# A nanobody against a prohead serine protease domain

The target was a prohead serine protease domain-containing protein from Eubacteriales, possibly just one domain of the full protein. Its binding site lay mainly on strands and their adjoining loops, where hydrophobic side chains mixed with charged ones. All structures, and all judgments of whether binding rose, fell or held, came from computation rather than measurement.

Target sequence: MKAEIRADGLHIVGYVNVPGRESRPVITPRGKVIEVIEQRAFQRAIGKVDNIDLKVDHERKIASTKEGSLKVYEDEVGLRAEAAILDEEVIQGAKEGKLKGWSFNMMKVVDEIEERTGKLPLRRVKDFVMTEITLALRKMPVYSSTSIELRAEEEEEVEIRTSECDTAVIDLTEAKKDTINYSECENRILQLKER

Starting nanobody: QVQLQESGGGLVQAGGSLRLSCKASGIIFSTYNMTWYRQAPGKERELVALIFYGNLRNTVDSVKGRFTISRDNVQNTVYLEMNNLKPEDTAVYYCNARPFLEFPDYWGQGTQVTVSS

Backbone model:
């Protein structure tokens, strides 16, 4: 995940997940498995919905595809997200090194299970509905890296997948002060900002 | 050299609409992030909306759902469509252009928006 702090907002770019690779052991409604998300499953999931929300802490919406503040797509590497964020808590969290990773939800999962001798079963995730991705701002308990939520009233299982990532933070407001001689440009900026 | 010219301001009744424009010259427009700011009398200038290179955009919560930022890279123009205007939207609106990873940024002269009750 790459986060660029600008004077007027936060530009986040990252890979939420990489399909076609075996996971660490995860707990699913089908039991404990090794999971592989099929290539293009994210592309199909994105095409099934009119909107995908970007949230923080699974509750507060901070961007969405419908609003044009979030772009989500699958490329040759995986599920990529780009977002324009104005939320002050998220921007401050980025400055403090608190951006820990991504989560996404899966509902109505279509899978195939392959039993393997002496190994955990292999779950191939072929299709699902995805309505949100989440930035992980705070430390999460280790056991929350994969979770299952069952909503009794809807009788649908929601699976959450979380990946940790190293975040590169580039604070352009800070870089101007510390690393680059902008003497001529800085004078012009300071004159304009006094207005 | 670099010039930003805002237009489209004026007097409008509450609930009305305005479309602000900011035409840029002297820059490679498609590589600039564009931002609208506003300043009401006696208040600090505040960010309203931004649009990054590649058309990622956002608006602050106080105008979300009412204001829309957009850009036309052929006409070198950024727009702010303002709907359901309220008296608290009364301010001078400023266009700002900032290149990716560079300083300085550039400012327009501003356009007055006045919303009567």

Numbering runs sequentially along each chain, not by an antibody scheme. Residues belong to the nanobody unless labelled as the target's. Each variant was built on the working design, the best so far, and compared with it.

## CDR2 and the surface around target R6

The first substitution was N58P. In CDR2, N58 had packed against target S69 and L86 and hydrogen-bonded to the backbone of target A84. Introducing proline gave a large decline in predicted binding, and no reliable pose emerged. Proline cannot donate a hydrogen bond and constrains the backbone, either of which may have mattered.

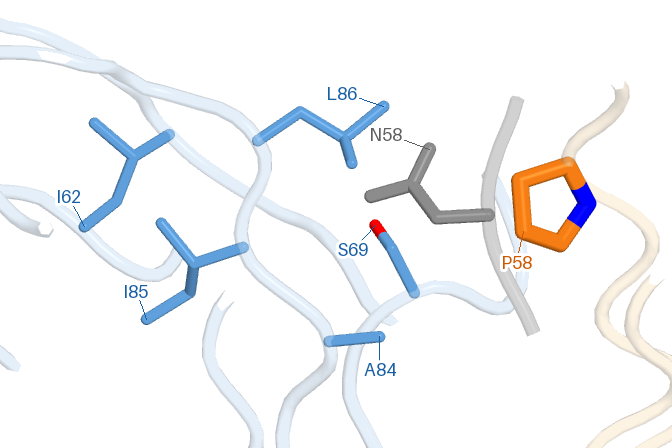
N58P beside target S69, A84 and L86, with the old side chain gray, the new one orange and target residues blue. Only one of the repeated predictions is pictured each time, with dashes for its possible hydrogen bonds; the text counts only contacts that most of the models share.

Next came N33D in CDR1, Y53E in CDR2 and F100Y in CDR3. N33 had grazed target R6, F100 had grazed target E4 and R6, and Y53 had no lasting contact. All told, the variant was predicted to bind more strongly, and it became the working design. In a shifted pose, D33 and E53 both formed salt bridges with target R6, while Y100 packed against target R6 and L172. R98 also gained packing on target A7 and a salt bridge with target D8. Pairing acids with the arginine plausibly helped, though the substitutions were not separated.

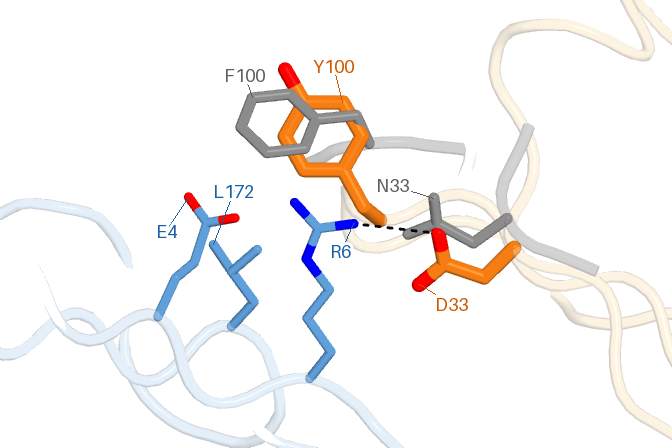
F100Y and N33D with target E4, R6 and L172.

N58Q lengthened an amide that now hydrogen-bonded to the backbone of target I62 and A84 and packed on target S69 and L86. Against the working design, its modelled binding was judged far worse. Glutamine kept both hydrogen bonds but lost target S69, the pose moved, and Y100 came off target R6. The extra methylene probably did not fit the original spacing.

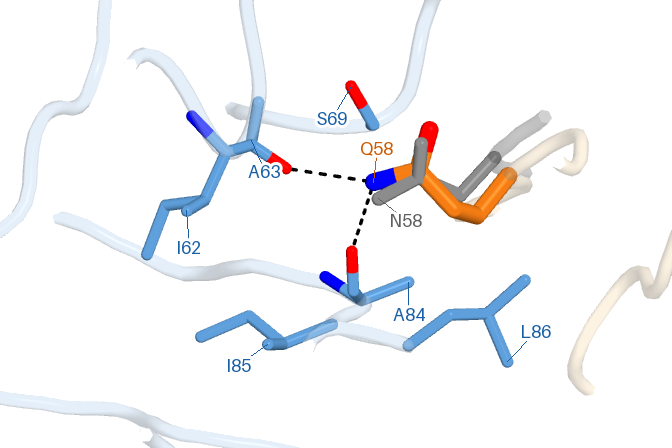
N58Q with target I62, S69, A84 and L86.

T35I, L56K and Y100F came together. T35 had brushed target D8, L56 had packed on target L70, E82 and A83, and Y100 on target R6 and L172. Predicted affinity sank far below the working design's, with no dependable pose. Putting a charge in place of a packed leucine may have been costly, but no single substitution could be blamed.

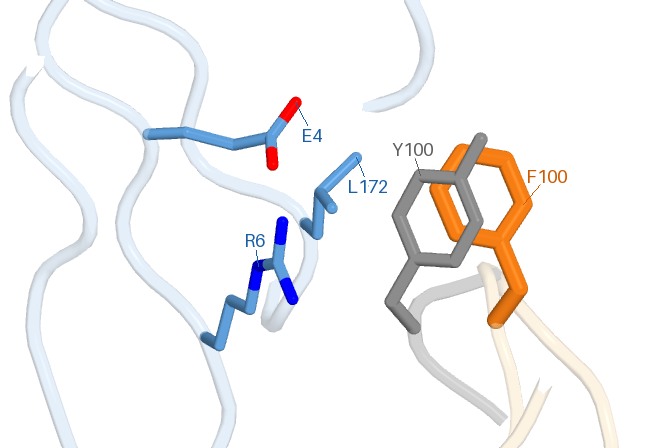
Y100F, laid onto the earlier design's pose, with target E4, R6 and L172.

R57M replaced an arginine that had hydrogen-bonded to the backbone of target E67, paired backbone to backbone with target G68 and S69, and packed on target G68. Computed binding worsened. Methionine retained only the contacts with target G68, while Y100 traded target L172 for a hydrogen bond to target E4. The thinner bonding along this target loop likely contributed.

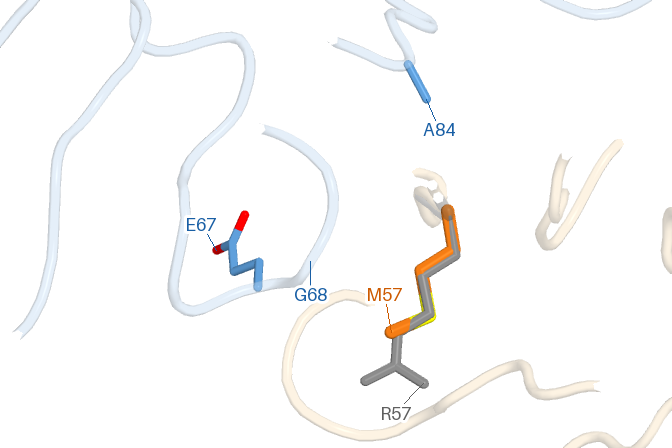
R57M with target E67, G68 and A84, the old binder laid onto the new pose.

E53D shortened one of the acids bridging to target R6. The result was a decline in predicted binding. Aspartate still made the salt bridge, so the contacts did not explain the loss; glutamate may simply have reached with less strain.

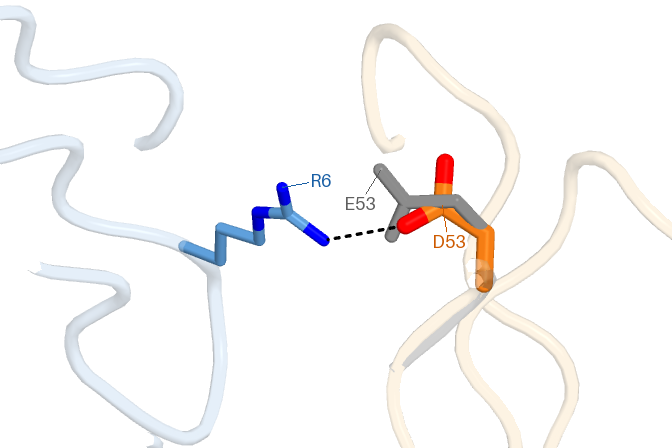
E53D with target R6, the old binder laid onto the new pose.

F52Q removed a ring that had packed against target R6, L10, H11 and A84. Overall, this variant was expected to bind much more weakly. Glutamine hydrogen-bonded to target H11 and still packed on target A84, but the pose shifted and Y100 lost target L172. A polar contact apparently could not replace the ring's broad coverage.

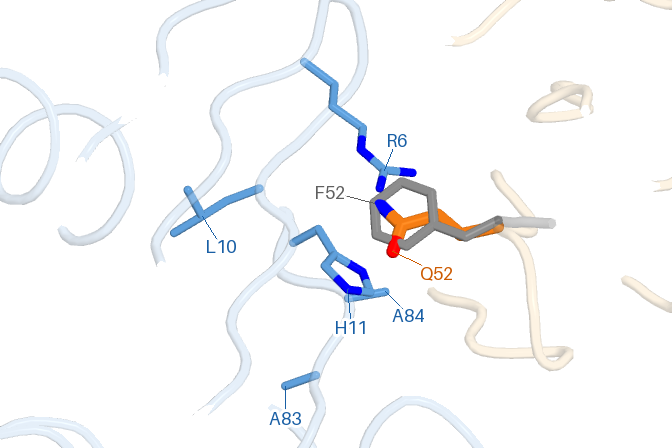
F52Q with target R6, L10, H11 and A84, the old binder laid onto the new pose.

## The edge of CDR3 and the face of CDR2

F103E changed a CDR3 residue with no persistent target contact. Its predicted binding was judged better, and it was carried forward. E103 made no steady contact either, although Y100 gained packing and a hydrogen bond with target E4. Any benefit was presumably indirect, perhaps through loop shape or overall charge.

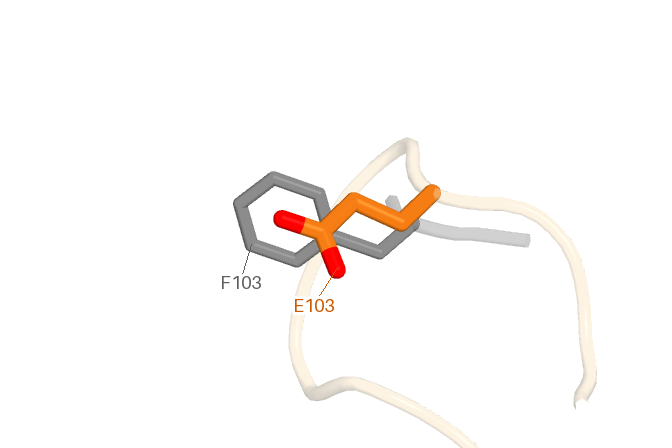
F103E, with no target residue close enough to be drawn.

L50H, F52L and N58Y altered three CDR2 contacts at once. L50 had packed on target L86, F52 on target R6, L10, H11 and A84, and N58 on target S69 and L86 while bonding to the backbone of target A84. Modelled affinity fell far below the working design's, and no pose could be trusted. Reshaping so much of this face probably spoiled its fit, though each substitution's share remained unknown.

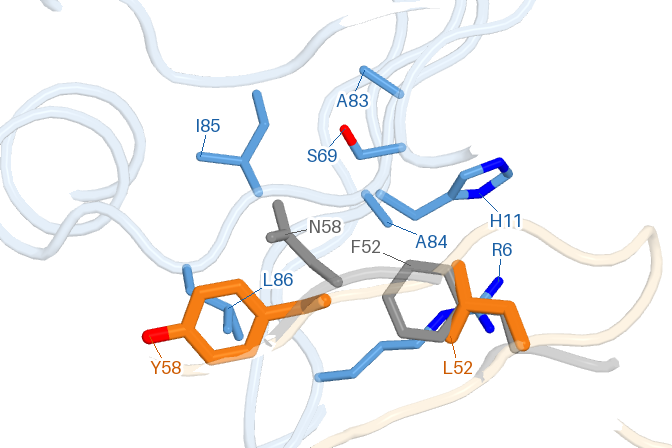
N58Y and F52L, laid onto the earlier design's pose, with target R6, H11, S69, A84 and L86.

F52L was then paired with R57H, replacing the same ring and the arginine lying along target G68 and S69. Predicted binding worsened. Histidine preserved those contacts and bonded to the backbone of target E67, whereas leucine kept target H11 and A84 but lost target R6 and L10. The reduced packing at 52 was the likelier cause, though it was not isolated.

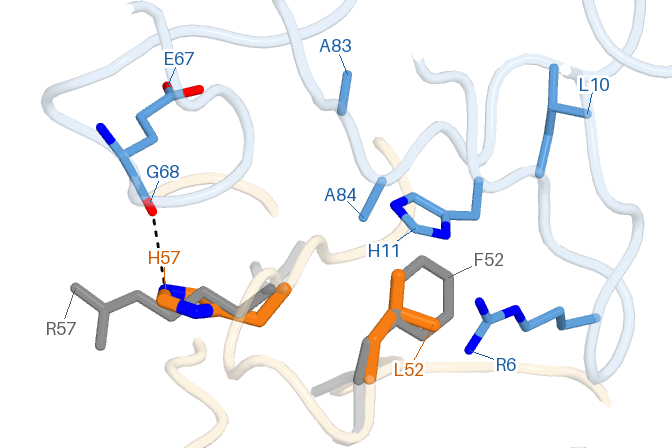
F52L and R57H with target R6, L10, H11, E67, G68 and A84.

F52S, E53R and R57T replaced that ring, an acid paired with target R6, and the arginine along target G68 and S69. Introducing them brought a steep decline in computed binding. Serine only skimmed target H11, R53 put a positive charge beside target R6, and threonine kept just the backbone bond to target G68. The pose moved, pulling R98 off target A7 and Y100 off target L172. Lost packing and charge repulsion probably compounded each other.

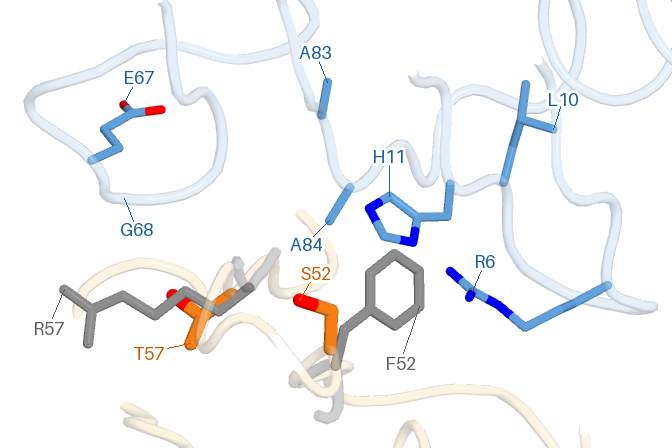
R57T and F52S with target R6, L10, H11, E67, G68 and A84.

## The flanks of CDR2

T59W enlarged a residue that had lightly touched target L86. All told, the variant was predicted to bind far more weakly. Tryptophan packed on target E67, while Y100 lost target L172. The bulky ring may have disturbed the nanobody's seating, but the contacts did not account for so large a drop.

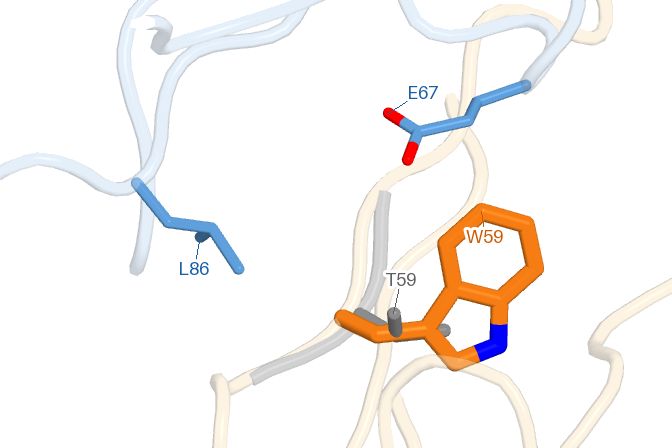
T59W with target E67 and L86.

L50W, N55Q and D105Q followed. L50 had packed on target L86, N55 had grazed target G68, and D105 in CDR3 had formed a salt bridge with target K176. Modelled binding was judged worse. Tryptophan spread over target R6, D8, G9, L10, A84 and L86, and neither glutamine held a contact. T35 gained target D8 and K64 gained target E67, but F52 lost target L10 and Y100 lost target E4. Crowding by tryptophan or the missing salt bridge could have outweighed the added packing.

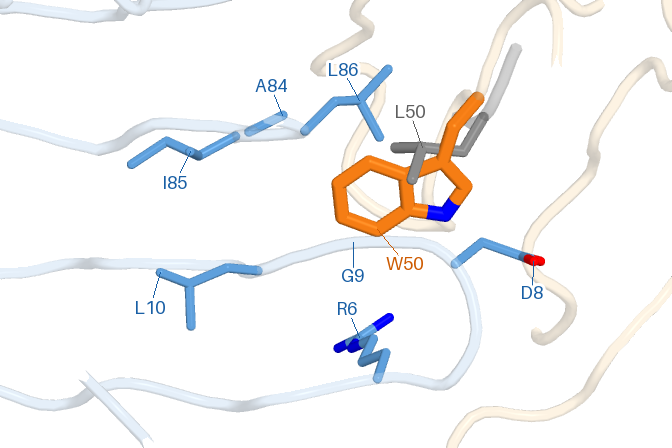
L50W with target R6, D8, G9, L10, A84 and L86.

## CDR3 and the neighbouring loops

R98L replaced a CDR3 arginine that had packed on target A7 and bridged to target D8, while lying near the like-charged target K176. Expected affinity dropped far below the working design's. Leucine retained only the packing on target A7. This spot seemed to prefer a long polar side chain, although the lost salt bridge need not have been the whole reason.

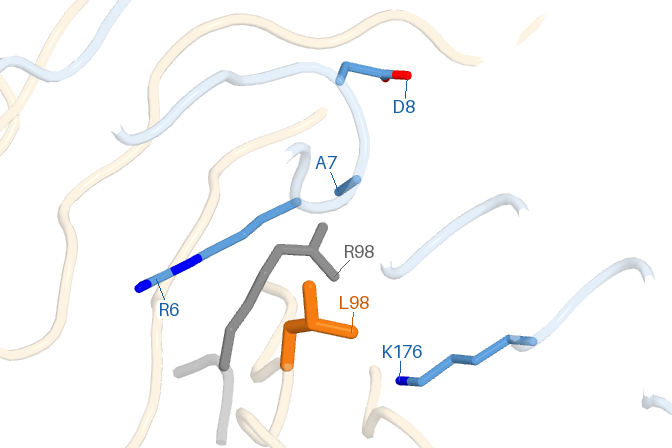
R98L with target R6, A7, D8 and K176.

Y100P removed a tyrosine that had hydrogen-bonded to target E4 and packed on target E4, R6 and L172. Predicted binding held, and the working design kept tyrosine. Proline merely brushed target L172. Either the tyrosine's contacts were worth little, or a stiffer loop made up for them.

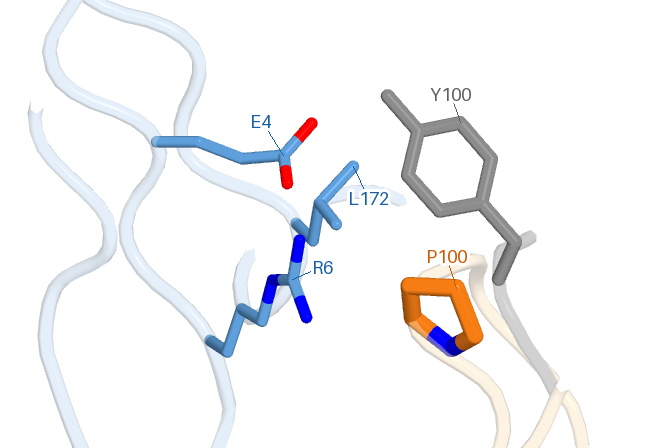
Y100P with target E4, R6 and L172.

N55G and L101G trimmed two loops. N55 had grazed target G68, and L101 had no stable contact. Introducing both improved computed binding, giving a new working design. G55 still grazed target G68, G101 brushed target L172, and R98 lost its salt bridge with target D8, so that bridge was apparently dispensable here. The contacts did not explain the gain; glycine may have eased one or both turns.

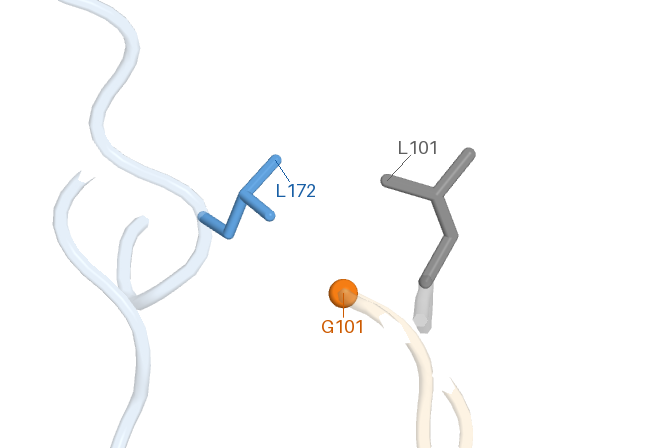
L101G with target L172.

D33W and L56M replaced an acid bridging to target R6 and a leucine packed on target S69, L70, E82 and A83. Overall, the variant was predicted to bind much more weakly. Tryptophan packed on target E4, R6 and H11, and methionine added target K71 to the leucine's contacts. However, the pose shifted, F52 lost target R6, and R57 lost its bond to the backbone of target E67. Exchanging a charge pair for bulk was a plausible cause, though methionine may have contributed.

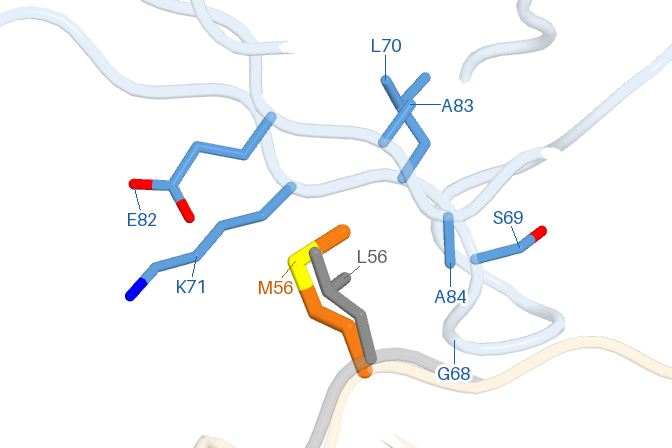
L56M with target S69, L70, K71, E82 and A83.

## The assembled interface

The best design carried N33D, Y53E, N55G, F100Y, L101G and F103E. It was predicted to bind far better than the starting nanobody, with a confidently modelled interface.

Final nanobody: QVQLQESGGGLVQAGGSLRLSCKASGIIFSTYDMTWYRQAPGKERELVALIFEGGLRNTVDSVKGRFTISRDNVQNTVYLEMNNLKPEDTAVYYCNARPYGEEPDYWGQGTQVTVSS

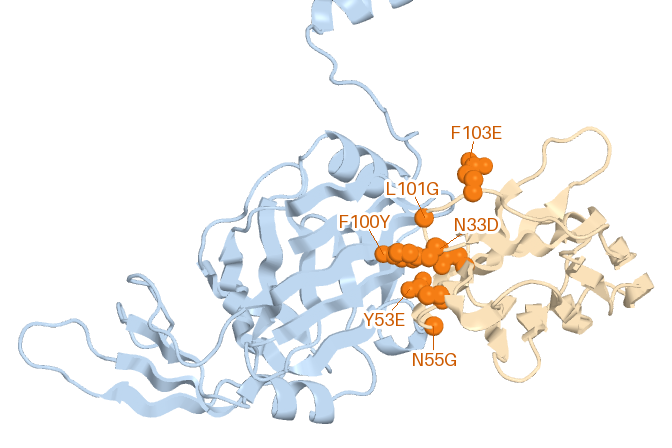
The whole final complex, with the target pale blue, the binder pale orange and side chains that differ from the start as orange spheres.

The predictions favored a binder anchored through CDR2. Position 52 called for an aromatic ring across target R6, L10, H11 and A84, and position 58 for a compact asparagine bonding to the backbone of target I62 and A84. Arginine at 57 lay along target E67 to S69, while leucines at 47, 50 and 56 supplied nonpolar packing, though none of those leucines was tested alone.

Around target R6, the models favored acids at 33 and 53, with glutamate preferred to aspartate at 53. Near target A7 and D8, arginine at 98 was strongly preferred to leucine, and T35 and Y37 met target D8 in the final model. Position 100 tolerated tyrosine or proline. At the margins, glutamate at 103 and the pair of glycines at 55 and 101 were favored despite little or no contact.

The predictions argued against shrinking the ring at 52, lengthening or stiffening 58, replacing 57 with methionine, and bringing positive charge near target R6. Every variant with tryptophan at 33, 50 or 59 also fared worse, suggesting that this target rewarded fit and charge pairing over added bulk.